# A helical minibinder against MioC

The starting design was a 63-residue minibinder that laid two helices against the MioC protein of Paraglaciecola.

Target sequence: MVDFEIIVGSVLGASEYVAEAIEEKLTEYKLTSQVHLSPDLTEISNAATWIICTSTHGAGDLPDNIHKFIKQVESTDLSGTTFILVGLGDSSYDTFCHGALKIEKILKNSGARLDTPALNIDVLNQPIPEHSAIQWLEIWLDSRG

Starting design: SRALENLASELAGAIAFLGRYIPAVIEEKGEDSPEAKKAIERLKKAEELLREVLKEIDEAKRQ

Modelled complex:
Amino acid sequence: MVDFEIIVGSVLGASEYVAEAIEEKLTEYKLTSQVHLSPDLTEISNAATWIICTSTHGAGDLPDNIHKFIKQVESTDLSGTTFILVGLGDSSYDTFCHGALKIEKILKNSGARLDTPALNIDVLNQPIPEHSAIQWLEIWLDSRG
Amino acid sequence: SRALENLASELAGAIAFLGRYIPAVIEEKGEDSPEAKKAIERLKKAEELLREVLKEIDEAKRQ
């Protein structure tokens, strides 16, 4: 069992780079984690804190690779589960970070608690998005202790 | 199918992201850095996967 479950919406893009950097930073804090690129709720611990890293499609939808996970979440009581959230988007779209907002609402509706305001990263303005994510993560990790 | 077209769109987005990421990480870390090399390999993989997905979409239209 790991301290953190890192759940990625999208692959090979910004969300994966952010997730990898988060995993490395957690290891520097002596915290364990597991990255899920095809997340399945049956393989994800409710006792761990969840870190969601997801992009938004131009139409405002969540990436296809997490649709199964979302369906599982909608039918599961997640009371007692804590999560934090990073949204990746492109500010040239009207649907900027709508995917992150959608998953936040779904998780809260199932009883999970968002532990800090979500971070939304505009990949047009942040070509190396993990820099923003790591700065934000360090603040949160330090505030827990 | 919608699933294949969504995947193609995600791969195109990943390719566009890497087009900005690679020059930025080369500027910061150097072109021989592990970070730059990893990103270049992922660009090649994303391009290969997109090519495969587009082929599957085309085959599905021919049923």
């Amino acid at each position: 069992m790991v301290d953190f479950e890192i759940i990625v919406g999208s692959v090979l893009g910004a969300s994966e780079y952010v997730a990898e950097a988060i995993e490395e930073k957690l290891t520097e804090y002596k915290l364990t984690s597991q990255v899920h690129l095809s997340p399945d709720l049956t393989e994800i611990s409710n006792a761990a804190t969840w870190i969601i890293c997801t992009s938004t499609h131009g139409a405002g939808d969540l990436p296809d690779n997490i649709h199964k996970f979302i369906k599982q979440v909608e039918s599961t009581d997640l009371s007692g589960t804590t999560f934090i959230l990073v949204g990746l988007g492109d500010s040239s779209y009207d649907t900027f970070c709508h995917g992150a907002l959608k998953i936040e609402k779904i998780l809260k509706n199932s009883g999970a608690r968002l532990d800090t305001p979500a971070l939304n990263i505009d990949v047009l303005n942040q070509p190396i998005p993990e820099h923003s994510a790591i700065q934000w993560l360090e603040i949160w990790l330090d505030s827990r202790g | 199918s919608r699933a294949l077209e969504n995947l193609a769109s995600e791969l195109a987005g990943a390719i566009a992201f890497l087009g900005r990421y690679i020059p930025a990480v080369i500027e910061e870390k150097g072109e021989d850095s592990p970070e730059a090399k990893k990103a270049i390999e992922r660009l090649k993989k994303a391009e290969e996967l997109l090519r495969e997905v587009l082929k599957e979409i085309d085959e599905a239209k021919r049923q």

Binder helix 1 ran from the target's His57 and Asp64, past Leu12 and Tyr17, to the stretch from Pro127 to His131. Helix 2 offered Lys38 and Arg42 to the target's acidic Glu16 and Glu20. All structures and binding effects described here came from computational prediction, not from laboratory tests.

## R20K and E28F

Binder Arg20 grazed the target's Val123, Leu124 and Pro127, and Glu28 hydrogen-bonded to target His131. Relative to the starting design, R20K with E28F was predicted to strongly disfavor complex formation. The mutant could not be placed reliably. Phenylalanine cannot keep that hydrogen bond, but either change could have been responsible.

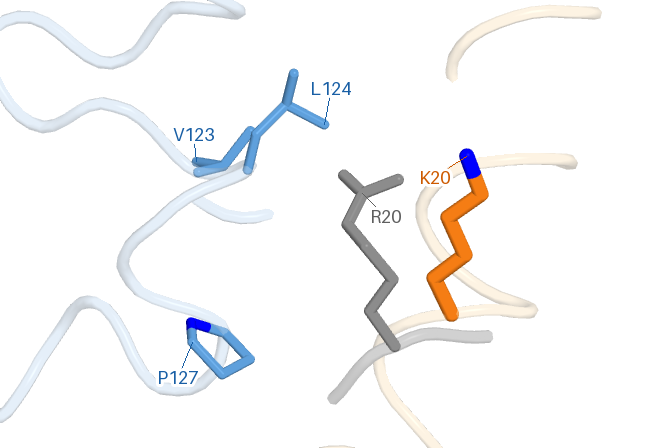
R20K overlaid on the earlier pose near Val123, Leu124 and Pro127, with the old side chain gray, the new one orange and target residues blue. Here and below, any dashes link polar atoms that lie close in one sampled model; the text follows the consensus of the predictions, so the two can differ.

## A24L and E27K

Binder Ala24 rested on the target's Pro127 and Ile128, while Glu27 had no lasting contact. According to the model, A24L with E27K increased binding, and both were kept. Leu24 met the same two residues, and Lys27 stayed free. The larger side chain probably covered this hydrophobic patch better, though neither change was tested alone.

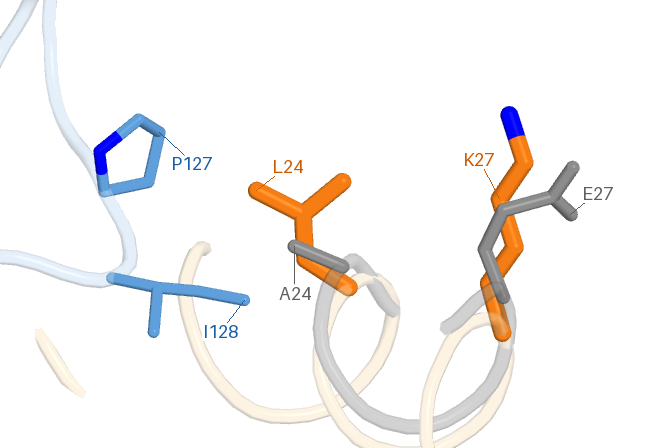
A24L and E27K, with target Pro127 and Ile128.

## A12E and L24A

Binder Ala12 had no steady partner on the target, and Leu24 covered Pro127 and Ile128. Compared with the best design so far, the mutant carrying A12E and L24A showed a large loss of predicted affinity. No dependable pose emerged. The starting design had bound in the model with Ala24, so the new glutamate may have added to the harm.

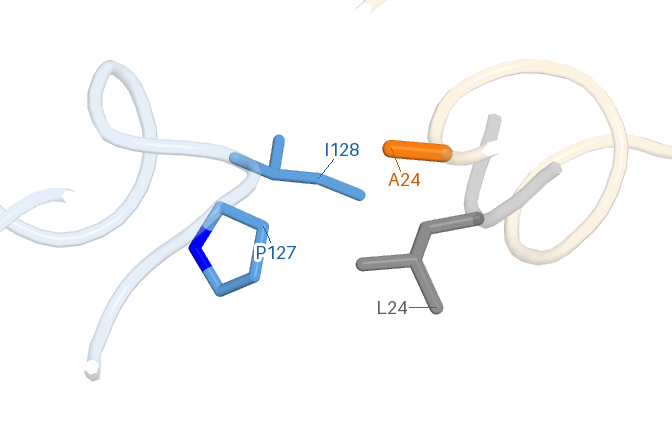
L24A overlaid on the earlier pose, beside target Pro127 and Ile128.

## L49R

Leu49, on binder helix 2, only brushed target Leu12. Relative to the best design so far, L49R was predicted to strongly disfavor complex formation. Arg49 made no persistent contact, and losing so light a touch did not explain the size of the drop.

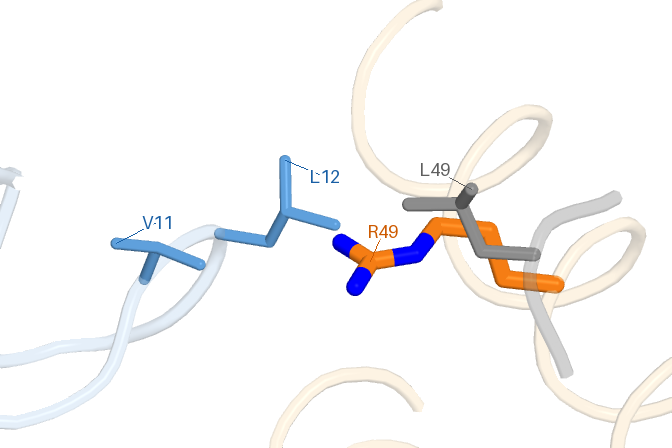
L49R, with target Val11 and Leu12.

## L7V and L24V

Binder Leu7 lightly touched target Asp64, and Leu24 lay against Pro127 and Ile128. According to the model, L7V with L24V greatly decreased binding. Both valines kept the same partners. Valine is shorter than leucine and less favorable in helices, so looser packing or a less stable helix 1 may have been the cause.

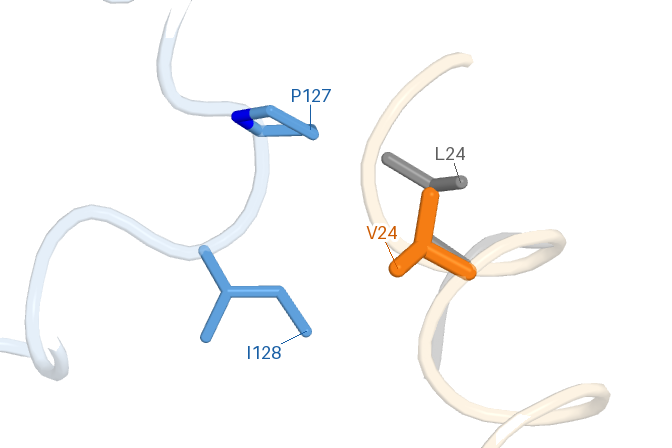
L24V, with target Pro127 and Ile128.

## L11A

Binder Leu11 made no regular contact with the target. The L11A mutant showed a large loss of predicted affinity against the best design so far. Its placement was uncertain, and the contacts offered no explanation. Leu11 may have supported the packing between the binder's helices.

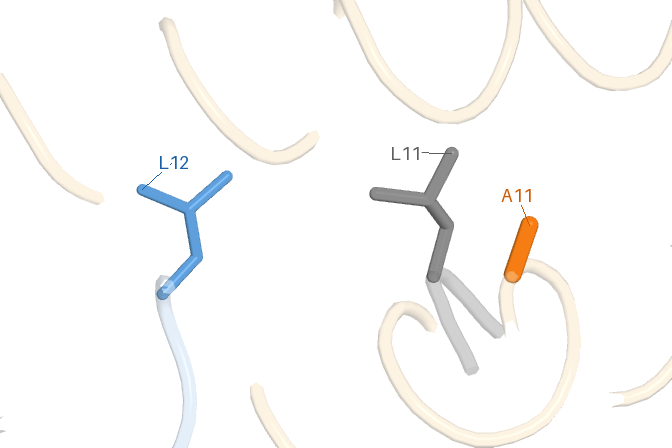
L11A overlaid on the earlier pose, near target Leu12.

## L18N and K44E

Binder Leu18 leaned on target Tyr17, while Lys44 had no stable partner. Relative to the best design so far, L18N with K44E was predicted to strongly favor complex formation, and both were carried forward.

Asn18 still lay against Tyr17, but now hydrogen-bonded to it and to the backbone of target Leu12. Glu44 stayed off the interface. Binder Phe17, Ala39 and Ala46 gained contacts with the target's Val123, Tyr17 and Leu12, respectively. The small amide plausibly satisfied polar groups that leucine could not, letting the helices settle closer, although its effect was not separated from that of K44E.

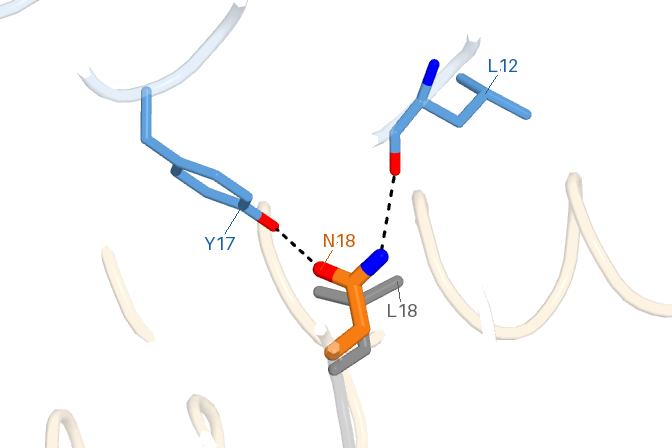
L18N, with target Leu12 and Tyr17.

## F17I and L49F

Binder Phe17 nestled among the target's Gly13, Ala14, Tyr17, Val123 and Pro129, and Leu49 skimmed Leu12. According to the model, F17I with L49F sharply decreased binding. Ile17 reached only Ala14, Phe49 met target Val11, and binder Ala14 lost its contact with Leu12. Isoleucine probably left much of the ring's pocket empty, though L49F may also have contributed.

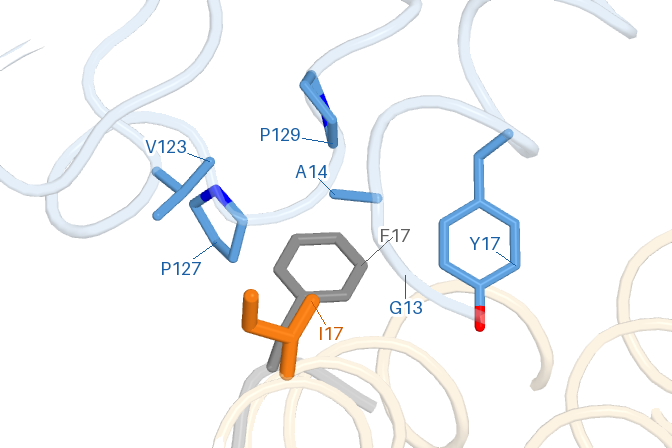
F17I, with target Gly13, Ala14, Tyr17, Val123, Pro127 and Pro129.

## R42E

Binder Arg42 formed salt bridges with the target's Glu16 and Glu20 and lay against Tyr17. Compared with the best design so far, the R42E mutant showed a loss of predicted affinity. Glu42 touched Leu12 and Tyr17 but put a negative charge beside Glu16. Binder Lys38 picked up a salt bridge to Glu16, which may have cushioned the reversal.

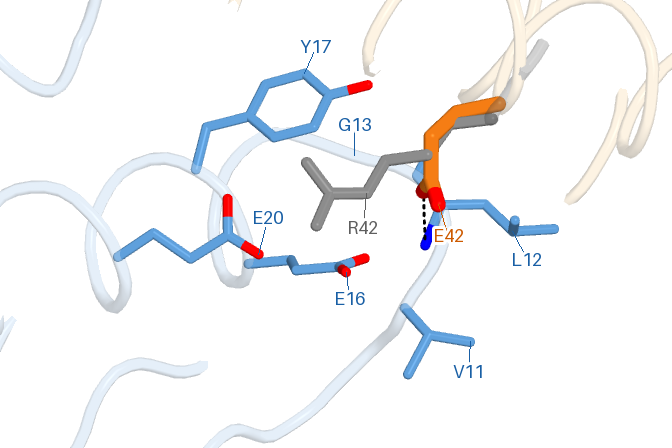
R42E, with target Val11, Leu12, Gly13, Glu16, Tyr17 and Glu20.

## Y21M and E28D

Binder Tyr21 packed against the target's Tyr17, Ile128 and Glu130 and hydrogen-bonded to Glu130, while Glu28 bonded to His131. Relative to the best design so far, Y21M with E28D was predicted to strongly disfavor complex formation. No trustworthy pose was found. Methionine lacks both the ring and the hydroxyl of tyrosine, which may have loosened this end of the helix.

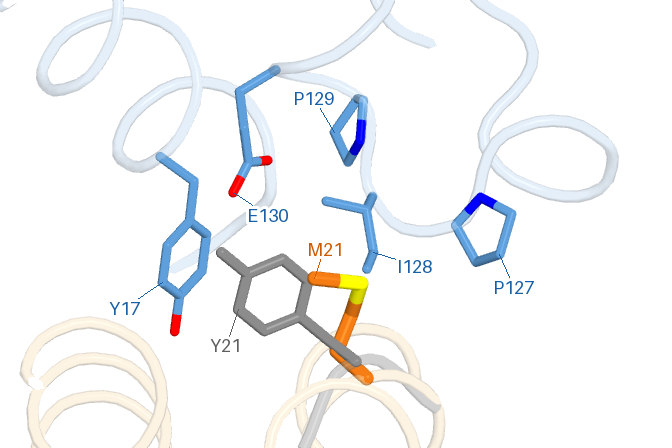
Y21M overlaid on the earlier pose, with target Tyr17 and Pro127 through Glu130.

## E28D and K38L

Binder Glu28 hydrogen-bonded to target His131, and Lys38 paired with target Glu20. According to the model, E28D with K38L left binding about the same, and neither was kept. Asp28 lost His131, and Leu38 only grazed Tyr17 and Glu20. Meanwhile binder Arg2 gained a salt bridge to target Asp61, and Ser9 a hydrogen bond to the Gly58 backbone. Either the lost bonds mattered little or the new ones made up for them.

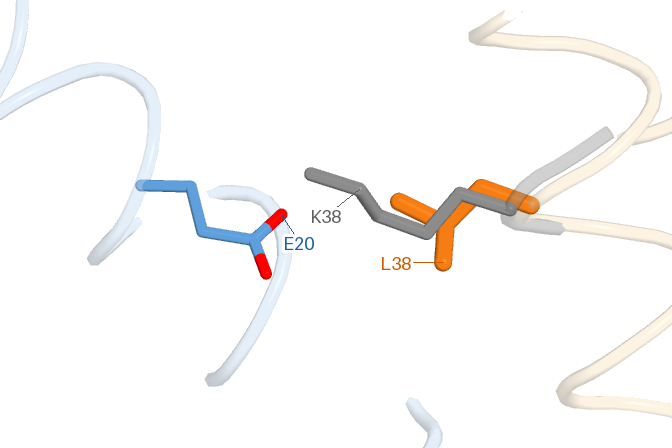
K38L, with target Glu20.

## K38E and R42E

Binder Lys38 and Arg42 supplied the salt bridges to the target's Glu16 and Glu20. Compared with the best design so far, the mutant carrying K38E and R42E showed a large loss of predicted affinity. Both glutamates faced acidic target residues, and binder Glu10 and Asn18 lost their hydrogen bonds to the target backbone. The drop exceeded that of R42E alone, probably because no positive charge remained here to offset the repulsion.

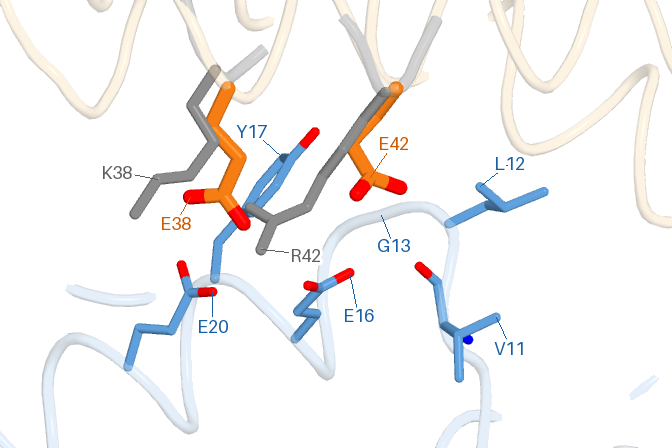
K38E and R42E, with target Val11, Leu12, Gly13, Glu16, Tyr17 and Glu20.

## N6D and Y21M

Binder Asn6 just reached target Asp61, and Tyr21 spanned Tyr17, Ile128 and Glu130. Relative to the best design so far, N6D with Y21M was predicted to strongly disfavor complex formation. Asp6 made no lasting contact, and Met21 kept only Tyr17. The binder also lost contacts with target Val123, Pro127 and His131. This suggested that Tyr21 anchored its neighbors, though an added acid near Asp61 could also have hurt.

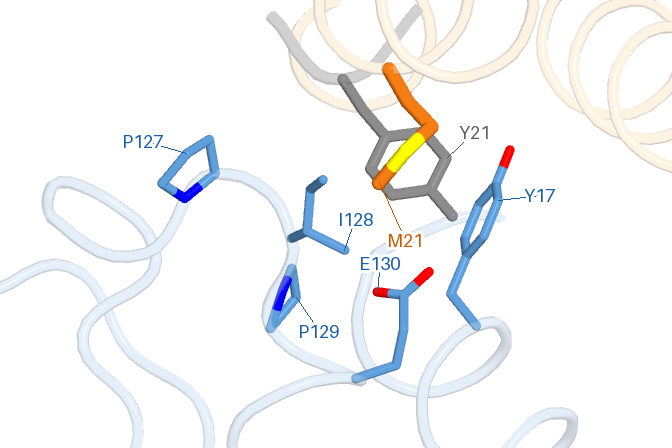
Y21M, with target Tyr17 and Pro127 through Glu130.

## F17L and R42H

Binder Phe17 filled the pocket between the target's Gly13 and Pro129, and Arg42 bridged Glu16 and Glu20. According to the model, F17L with R42H greatly decreased binding. Leu17 kept most of the pocket but missed Pro129. His42 touched Leu12 and Glu16 and hydrogen-bonded to target Tyr17, but formed no salt bridge. Both the smaller side chain and the lost charge were plausible causes.

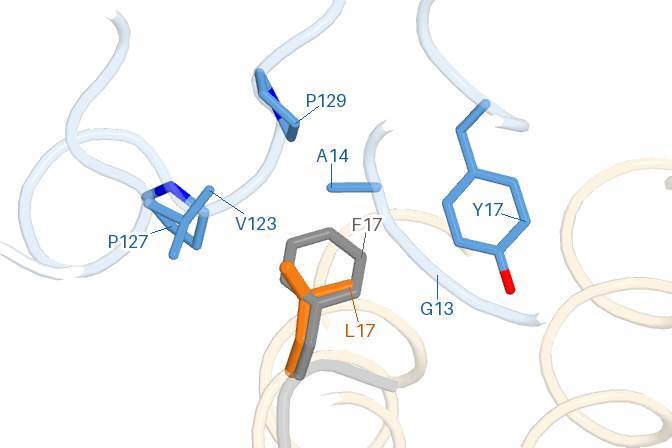
F17L, with target Gly13, Ala14, Tyr17, Val123, Pro127 and Pro129.

## R42K

Binder Arg42 lay along target Tyr17 while pairing with Glu16 and Glu20. Compared with the best design so far, the R42K mutant showed a large loss of predicted affinity. It had no reliable pose. Arginine's broad guanidinium group may have suited the site in a way that charge alone could not, but the contacts did not explain why lysine fared worse than glutamate.

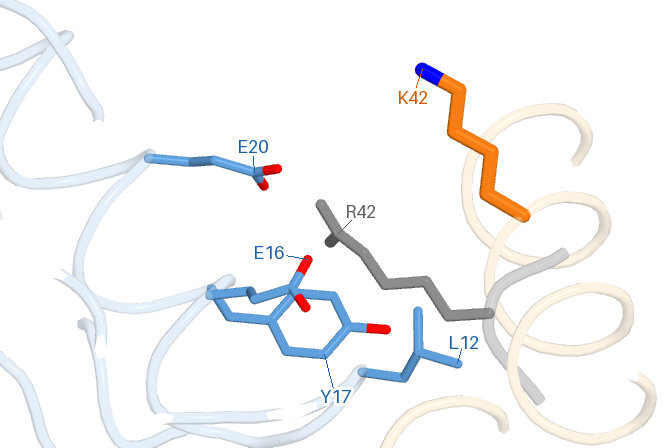
R42K overlaid on the earlier pose, with target Leu12, Glu16, Tyr17 and Glu20.

## L49R with Asn18 and Glu44 present

Binder Leu49 still made only glancing contact with target Leu12. Relative to the best design so far, L49R was predicted to favor complex formation, and it was kept. Arg49 again had no steady partner. However, binder Arg2 paired with target Asp61, Ser9 bonded to the Gly58 backbone, and Glu10 packed against Asp64. The benefit was probably indirect and depended on L18N, K44E or both, since the same change had been very unfavorable without them.

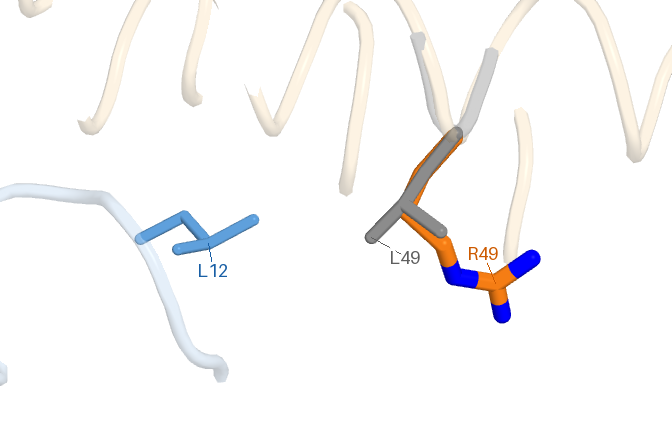
L49R, with target Leu12.

## The resulting design

The best design overall carried L18N, A24L, E27K, K44E and L49R. It was predicted to bind far better than the starting design, with a confidently modelled interface.

Final design: SRALENLASELAGAIAFNGRYIPLVIKEKGEDSPEAKKAIERLEKAEERLREVLKEIDEAKRQ

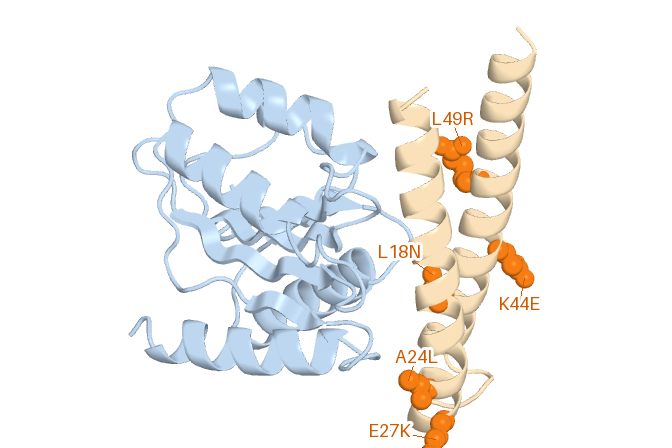
The final complex, with the target pale blue, the binder pale orange and the changed side chains as orange spheres.

## What MioC wants from a binder

The predictions favored aromatic anchors on binder helix 1: Phe17 in the pocket lined by target Gly13, Ala14, Tyr17, Val123 and Pro129, and Tyr21 reaching Ile128 and Glu130. They also favored leucine at binder position 24 over target Pro127 and Ile128, and asparagine at 18 to hydrogen-bond with target Tyr17 and the Leu12 backbone. Support for all four came from paired changes.

On helix 2, the predictions favored arginine specifically at 42, facing the target's Glu16 and Glu20. The bonds made by binder Glu28 and Lys38 appeared more negotiable. They argued against acids at 38 and 42, aliphatic replacements for the two rings, and trimming Leu11, even though it made no steady target contact. Arginine at 49 was favored only once Asn18 and Glu44 were present, so a change at the edge of this interface had to be judged in its own background.